Minibinder mutations against SecB from Fluviicola taffensis

A strand-borne phenylalanine is the most distinctive residue of this site on the preprotein translocase subunit SecB, where hydrophobic side chains mingle with charged ones. The structures and binding changes described here all came from computation, and none was measured.

Target sequence: MLQPIKAHRVVSAKVIADKIHITGFRILHAEMNSPFDFDTNAIKLFDNTTKFDLAFNLEENLIKSDFFIEIKTESKENTNLEEATAKFHFAYIFNVENFKELTVVVDDTNLDINGGLANSLASIVYSTTRGILMTRFQGTALADFILPVRDPNELIN

Starting binder, 93 residues: MYVEVAVRIIRDGEPFRFALPVPIESTDNLAEQAERILLDLLEEFAEENGLEESDLDEFEGLVVSPEGQVFSMFIDFSELARLIDEIRLRRRQ

Co-folded model of the target and the binder:
């Protein structure tokens, strides 16, 4: 009696949005320098730099994202006014229900994370930070700064 | 000239507040000067009370120039120290 060769679906772990939970948020460091009488029409552009780090706790199924951002105005003309600046360090805590299925332990200090998961977390952190900064900058010299849309792969080291 | 400085430090859930003028030579690079002033005051507070900075909960500082430029700083010590220690402890076990 011959059994037919069954077609097997290759089941791979996938990033599932409903399994990603933001379970914590903290502002760990914040600085702002805003001139009292800053003329927003004098702003030529905003410069920003960002850094995105992930850290993991496999035992507790937790992921910490550290997001650092610095922002500075560049004025249109030679002025004696100091530029407006801001620096932030945000910490996001995630619980990902299928986290262990999306990771491979390489050795005692290295963990290989699914690229789609890393991209999803970076996108969430970056987009959430954009919203936070839009609120915090109202009424300041940085009010018109909006964190630009970026490819999340550019954030991941 | 002087900047006006205000500080709030939280220790064990209790606020400590103080304000003082601090002399400066110019307002050039005020953000760097203000950051240094605030961090020096934080260190002085910790030393005078026999504390490490990690023993504090929060630091909030404000520096205002004579022309009204404002620098502000906030640090959350309790969550930063806790999160860092958890990661390191996992690797050592």
């Amino acid at each position: 009696m011959l059994q037919p060769i069954k077609a097997h679906r290759v089941v791979s772990a996938k990033v599932i949005a409903d399994k990603i939970h933001i379970t914590g948020f903290r502002i760990l460091h914040a600085e702002m320098n805003s001139p009292f009488d800053f003329d927003t029409n004098a702003i030529k552009l905003f410069d920003n730099t960002t850094k995105f780090d992930l850290a993991f706790n496999l035992e507790e199924n937790l992921i910490k994202s550290d997001f650092f951002i610095e922002i500075k105005t560049e004025s249109k003309e030679n002025t004696n006014l100091e530029e407006a600046t801001a620096k932030f360090h945000f910490a996001y805590i995630f619980n990902v229900e299928n986290f262990k299925e999306l990771t491979v332990v390489v050795d005692d200090t290295n963990l290989d994370i699914n690229g789609g998961l890393a991209n999803s977390l970076a996108s969430i952190v970056y987009s959430t930070t954009r919203g936070i900064l839009m609120t915090r900058f109202q009424g300041t010299a940085l009010a018109d700064f909006i964190l630009p849309v970026r490819d999340p792969n550019e954030l991941i080291n | 000239m002087y900047v006006e400085v205000a500080v709030r430090i939280i220790r064990d859930g209790e606020p400590f507040r103080f304000a003082l003028p601090v002399p400066i030579e110019s307002t050039d690079n005020l953000a760097e000067q203000a950051e240094r002033i605030l961090l020096d005051l934080l260190e002085e507070f910790a030393e005078e009370n026999g504390l490490e900075e990690s023993d504090l909960d929060e630091f909030e500082g404000l520096v205002v120039s004579p022309e009204g430029q404002v620098f502000s700083m906030f640090i959350d010590f309790s969550e930063l120290a806790r999160l860092i220690d958890e990661i390191r402890l996992r690797r050592r076990q």

At the start, the binder's fourth strand paired with a target strand, backbone to backbone: binder Val70, Ser72, Phe74 and Asp76 met target Ser34, Met32, Ala30 and Leu28, respectively. Binder Ile87 rested on target Ala55. Each mutant was made from, and compared with, the best binder so far, called the template.

R91S left predicted binding about the same. The binder's loop arginine had only grazed target Thr109, and the serine settled against target Phe56. Trading one small contact for another apparently gained nothing.

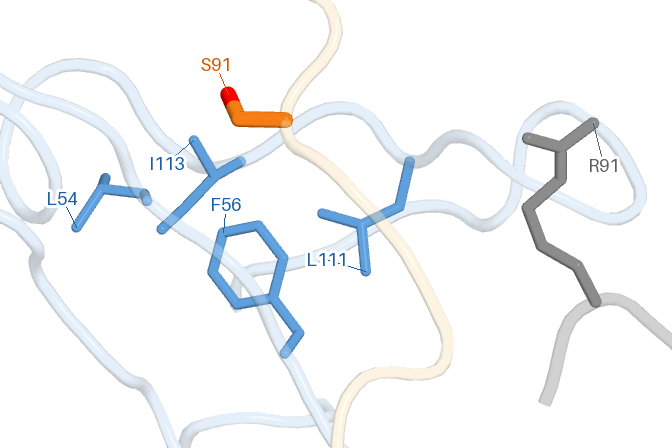
R91S near target Phe56 and Leu111, with the old binder laid onto the new pose, the old side chain gray, the new one orange and target residues blue. The close-ups each come from a single predicted structure, whose polar contacts are dashed; the description keeps to bonds found in a majority of the models.

R90N also came out level in the prediction. Arg90, on the binder's fifth strand, had brushed target Phe56, while the asparagine found no lasting partner, suggesting that the arginine had contributed little.

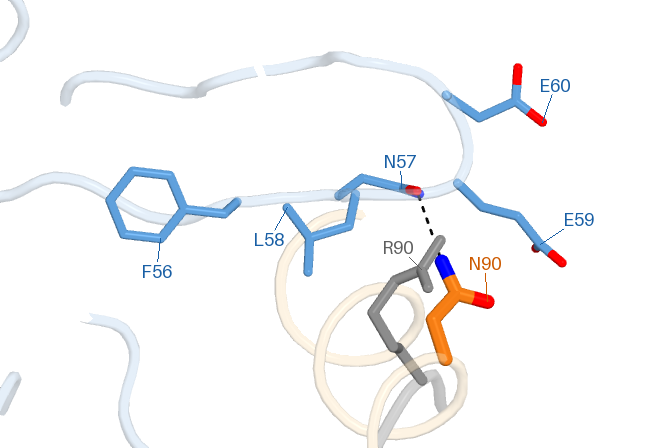
R90N with target Phe56, Asn57 and Leu58.

L83K underperformed badly in silico, and the binder shifted on the target. Neither residue at this position in the binder's second helix held a steady target contact, so the contacts did not explain the loss. A charge may have disturbed packing that needed a hydrophobic side chain.

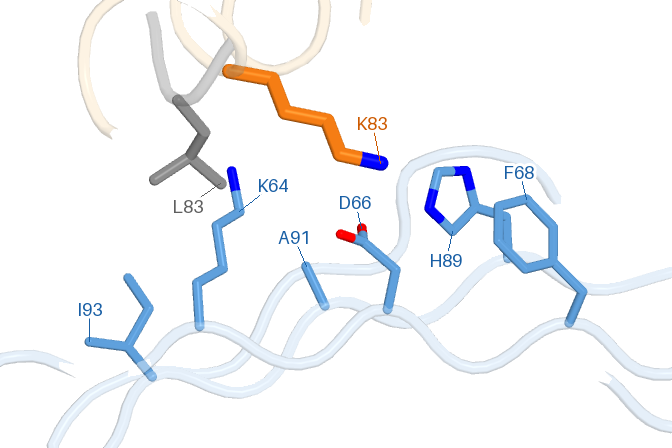
L83K with target Lys64, Asp66 and Ile93.

E35N+I87L+R90E was expected to bind about as well as the template. In the binder's first helix, Asn35 replaced a like-charge approach to target Glu31 with a hydrogen bond. Binder Leu87 lay against target Lys64 instead of Ala55, and binder Glu90 skimmed target Phe56, Thr109 and Leu111. Binder Glu86 also gained a backbone hydrogen bond to target Asn57. These effects were presumably small or offset one another.

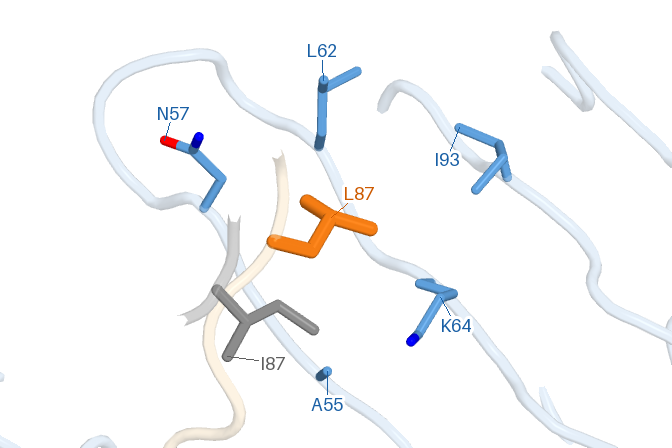
I87L with target Ala55, Lys64 and Ile93.

L30F+F74P+D76E came out far behind in the prediction, with no reliable placement on the target. Binder Leu30 had made a backbone hydrogen bond to target Glu82, Phe74 had lain on target Ile27 while pairing with Ala30, and Asp76 had paired with target Leu28. Proline has no backbone NH and fits strands poorly, making F74P the likeliest cause, although it was not tested alone.

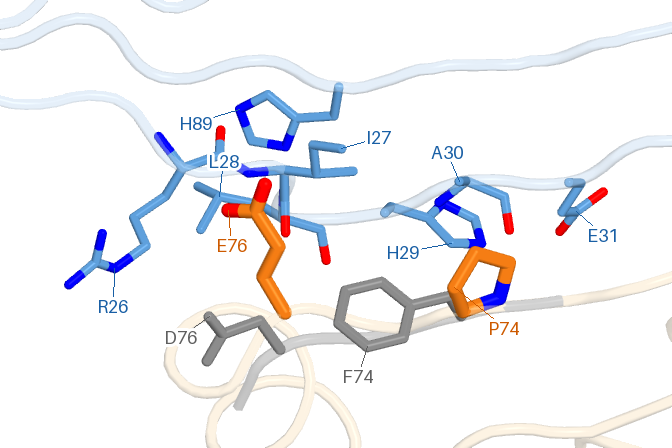
F74P and D76E laid onto the earlier pose, with target Ile27, Leu28 and Ala30.

Q69L+M73E+R90M was expected to be a much weaker binder, and its position on the target was uncertain. Leucine could not replace the hydrogen bonds from binder Gln69 to target Asn33 and Glu82. Binder Met73 had leaned on target Glu31, where a glutamate would probably be repelled. The share of each mutation remained unknown.

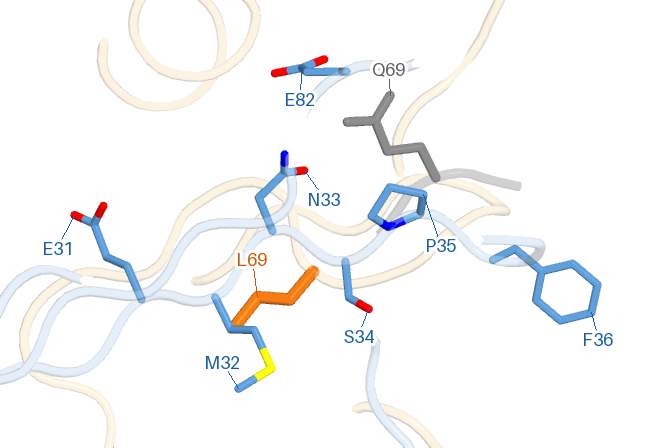
Q69L laid onto the earlier pose, with target Asn33, Pro35 and Glu82.

S72P underperformed by a wide margin in silico and gave no dependable model of the complex. Binder Ser72 had bonded to the backbone of target Met32, in the middle of the paired strands. Proline most likely broke that pairing.

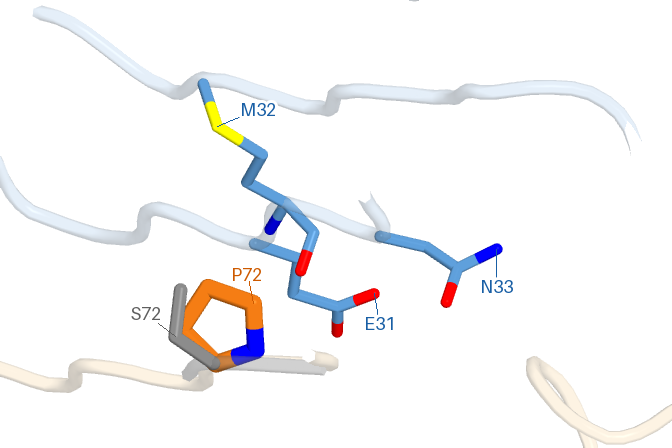
S72P laid onto the earlier pose, with target Glu31, Met32 and Asn33.

N29Y+S72G+I75M made no clear difference to predicted binding. Binder Tyr29, in a loop, only grazed target Glu82, as the asparagine had, and binder Met75 made fuller contact with target His29 than the isoleucine had. Binder Gly72 kept the bond to target Met32, supporting the idea that the backbone mattered more than the side chain there.

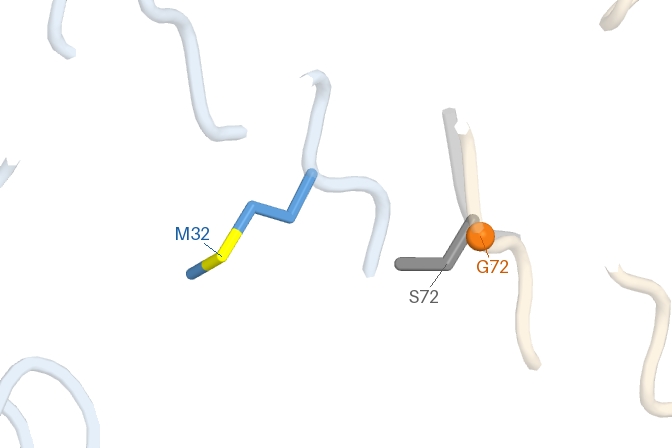
S72G with target Met32.

Q69S came out ahead in the prediction and became the template. On the binder's fourth strand, the glutamine had hydrogen-bonded to target Asn33 and Glu82 and touched Pro35. The serine kept the Pro35 contact and bonded instead to the backbone of target Phe36. A short polar side chain seemed to fit this target loop better, perhaps because it had less flexibility to lose on binding.

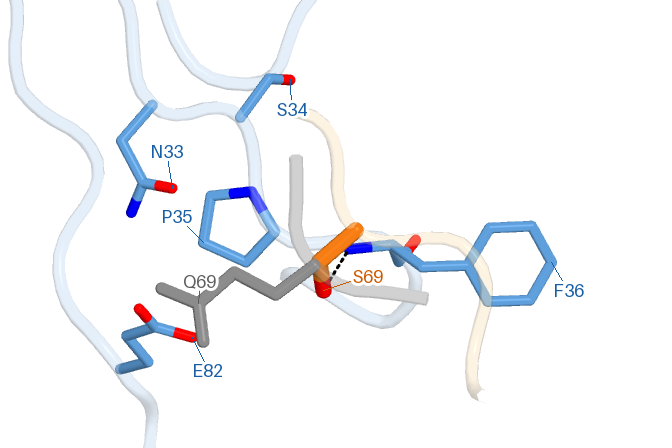
Q69S with target Asn33, Pro35, Phe36 and Glu82.

M73I+R88Q performed much like the template in silico. Binder position 73 exchanged contact with target Glu31 for His29. Binder Gln88 lightly touched target Phe56 and Thr109, where the arginine had held no steady contact, and binder Arg92 reached target Asp112. Neither mutation was kept.

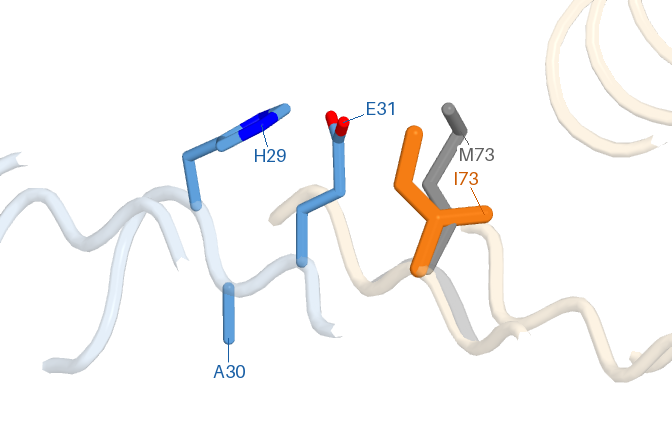
M73I with target His29, Ala30 and Glu31.

E79D left predicted binding roughly unchanged. Glu79, in the binder's second helix, had formed a salt bridge with target Arg26, which the shorter aspartate lost. The binder also shifted, and its Ile87 left target Ala55. The contacts did not explain why these losses cost so little.

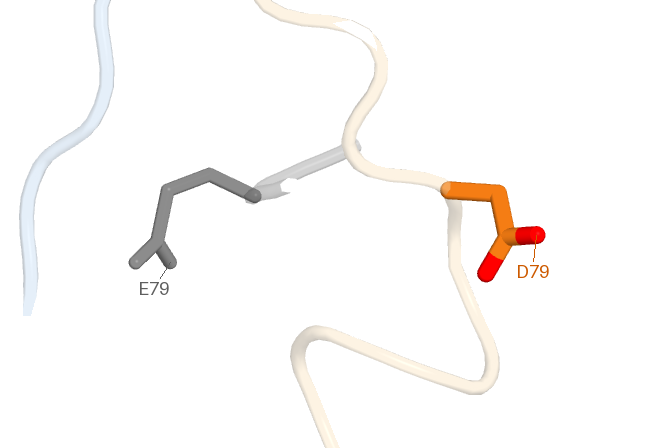
E79D, with the old binder laid onto the new pose and no target residue near enough to draw.

With I75V, the prediction again showed a tie. Ile75, on the binder's pairing strand, had rested on target His29, whereas the smaller valine just skimmed His29 and Leu28. That packing appeared to be of minor value.

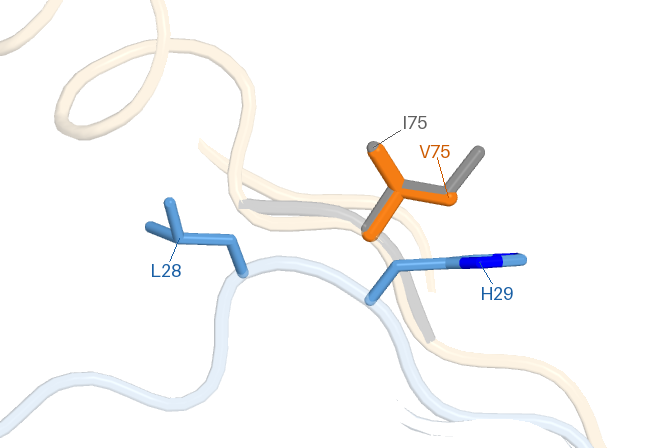
I75V with target Leu28 and His29.

E86L outperformed the template in silico and replaced it. The glutamate in the binder's second helix had scarcely reached target Asn57, while the leucine made a backbone hydrogen bond to it. Glu86 had made such a bond in an earlier mutant without a net gain, so the bond may not have been the whole reason. Removing a charge beside the interface could also have helped.

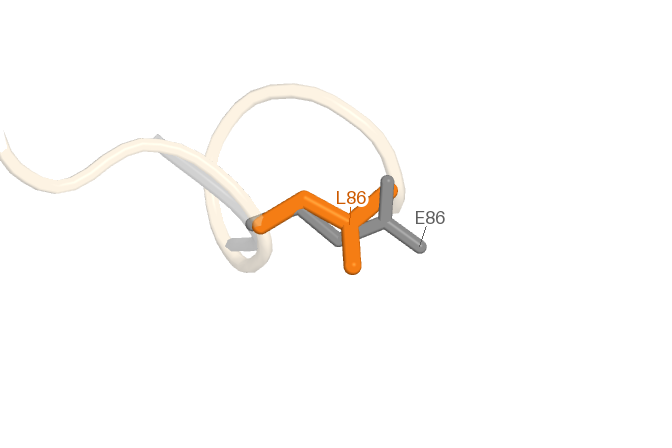
E86L, with no target residue near enough to draw.

V70A+S72T+Q93N was expected to be a stronger binder, and all three mutations were carried forward. Binder Ala70 and Thr72 preserved the backbone pairing with target Ser34 and Met32. At the binder's C-terminus, where the glutamine had lacked a steady partner, Asn93 lay against target Asp112 and bonded to the backbone of Ile113. Binder Ser69 gained a hydrogen bond to target Glu82, while binder Leu89 and Arg91 reached target Asn110 and Ile156, respectively. A better anchored tail was a plausible explanation, but no single mutation could be credited.

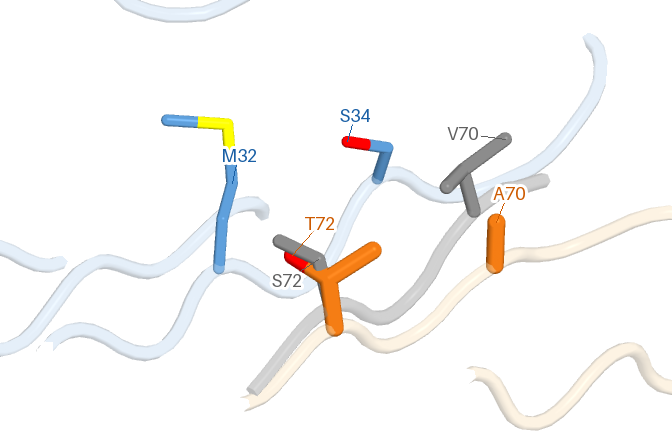
V70A and S72T with target Met32 and Ser34.

L86I+I87F came out ahead in the prediction and was kept. Binder Ile86 retained the backbone bond to target Asn57 and now packed against it too. Binder Ile87 had touched target Ala55, Phe56 and Lys64; the phenylalanine held these and extended to Asn57, Leu62, Ile63 and Ile93. Binder Glu79 gained contact with target Leu28, while binder Leu83 left target Ile93 and binder Leu89 left target Asn110. The broad ring probably covered this largely hydrophobic patch better, though the two mutations were not separated.

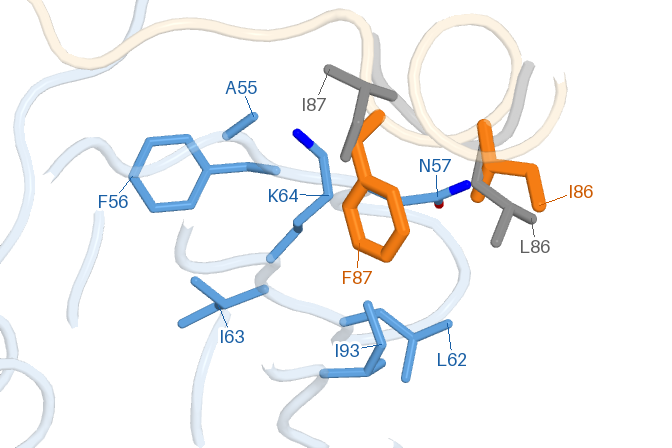
L86I and I87F with target Ala55, Phe56, Asn57, Leu62 and Ile93.

That mutant, Q69S+V70A+S72T+E86I+I87F+Q93N relative to the start, was the best overall. It was expected to be a far stronger binder than the starting design, and its interface was modelled with confidence.

Final binder: MYVEVAVRIIRDGEPFRFALPVPIESTDNLAEQAERILLDLLEEFAEENGLEESDLDEFEGLVVSPEGSAFTMFIDFSELARLIDIFRLRRRN

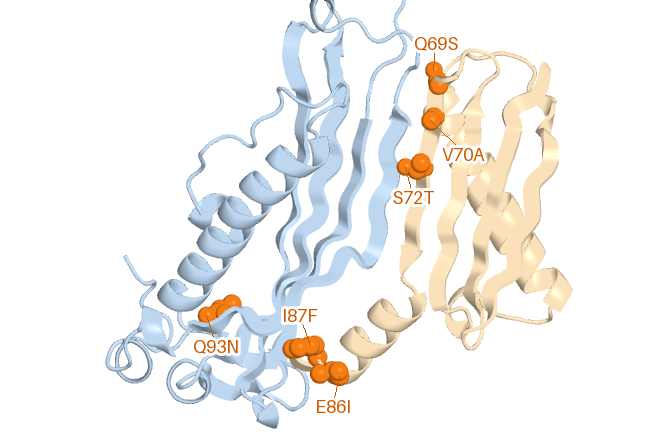
The final complex, with the target pale blue, the binder pale orange and side chains that differ from the start as orange spheres.

The predictions favored a binder that paired with the target's backbone in two places. Binder positions 70, 72, 74 and 76 ran along target Leu28 to Ser34, with serine, glycine or threonine accepted at 72. In the final model, binder residues 88 to 93 also bonded to the backbone of target Phe56, Thr109, Leu111 and Ile113. The preferred side chains were a short polar one at binder position 69 and a branched hydrophobic one at 86. With less certainty, the predictions also favored an aromatic ring at 87 and asparagine at 93. They argued against proline in the pairing strand, lysine at 83 and, tentatively, an acidic residue at 73 beside target Glu31.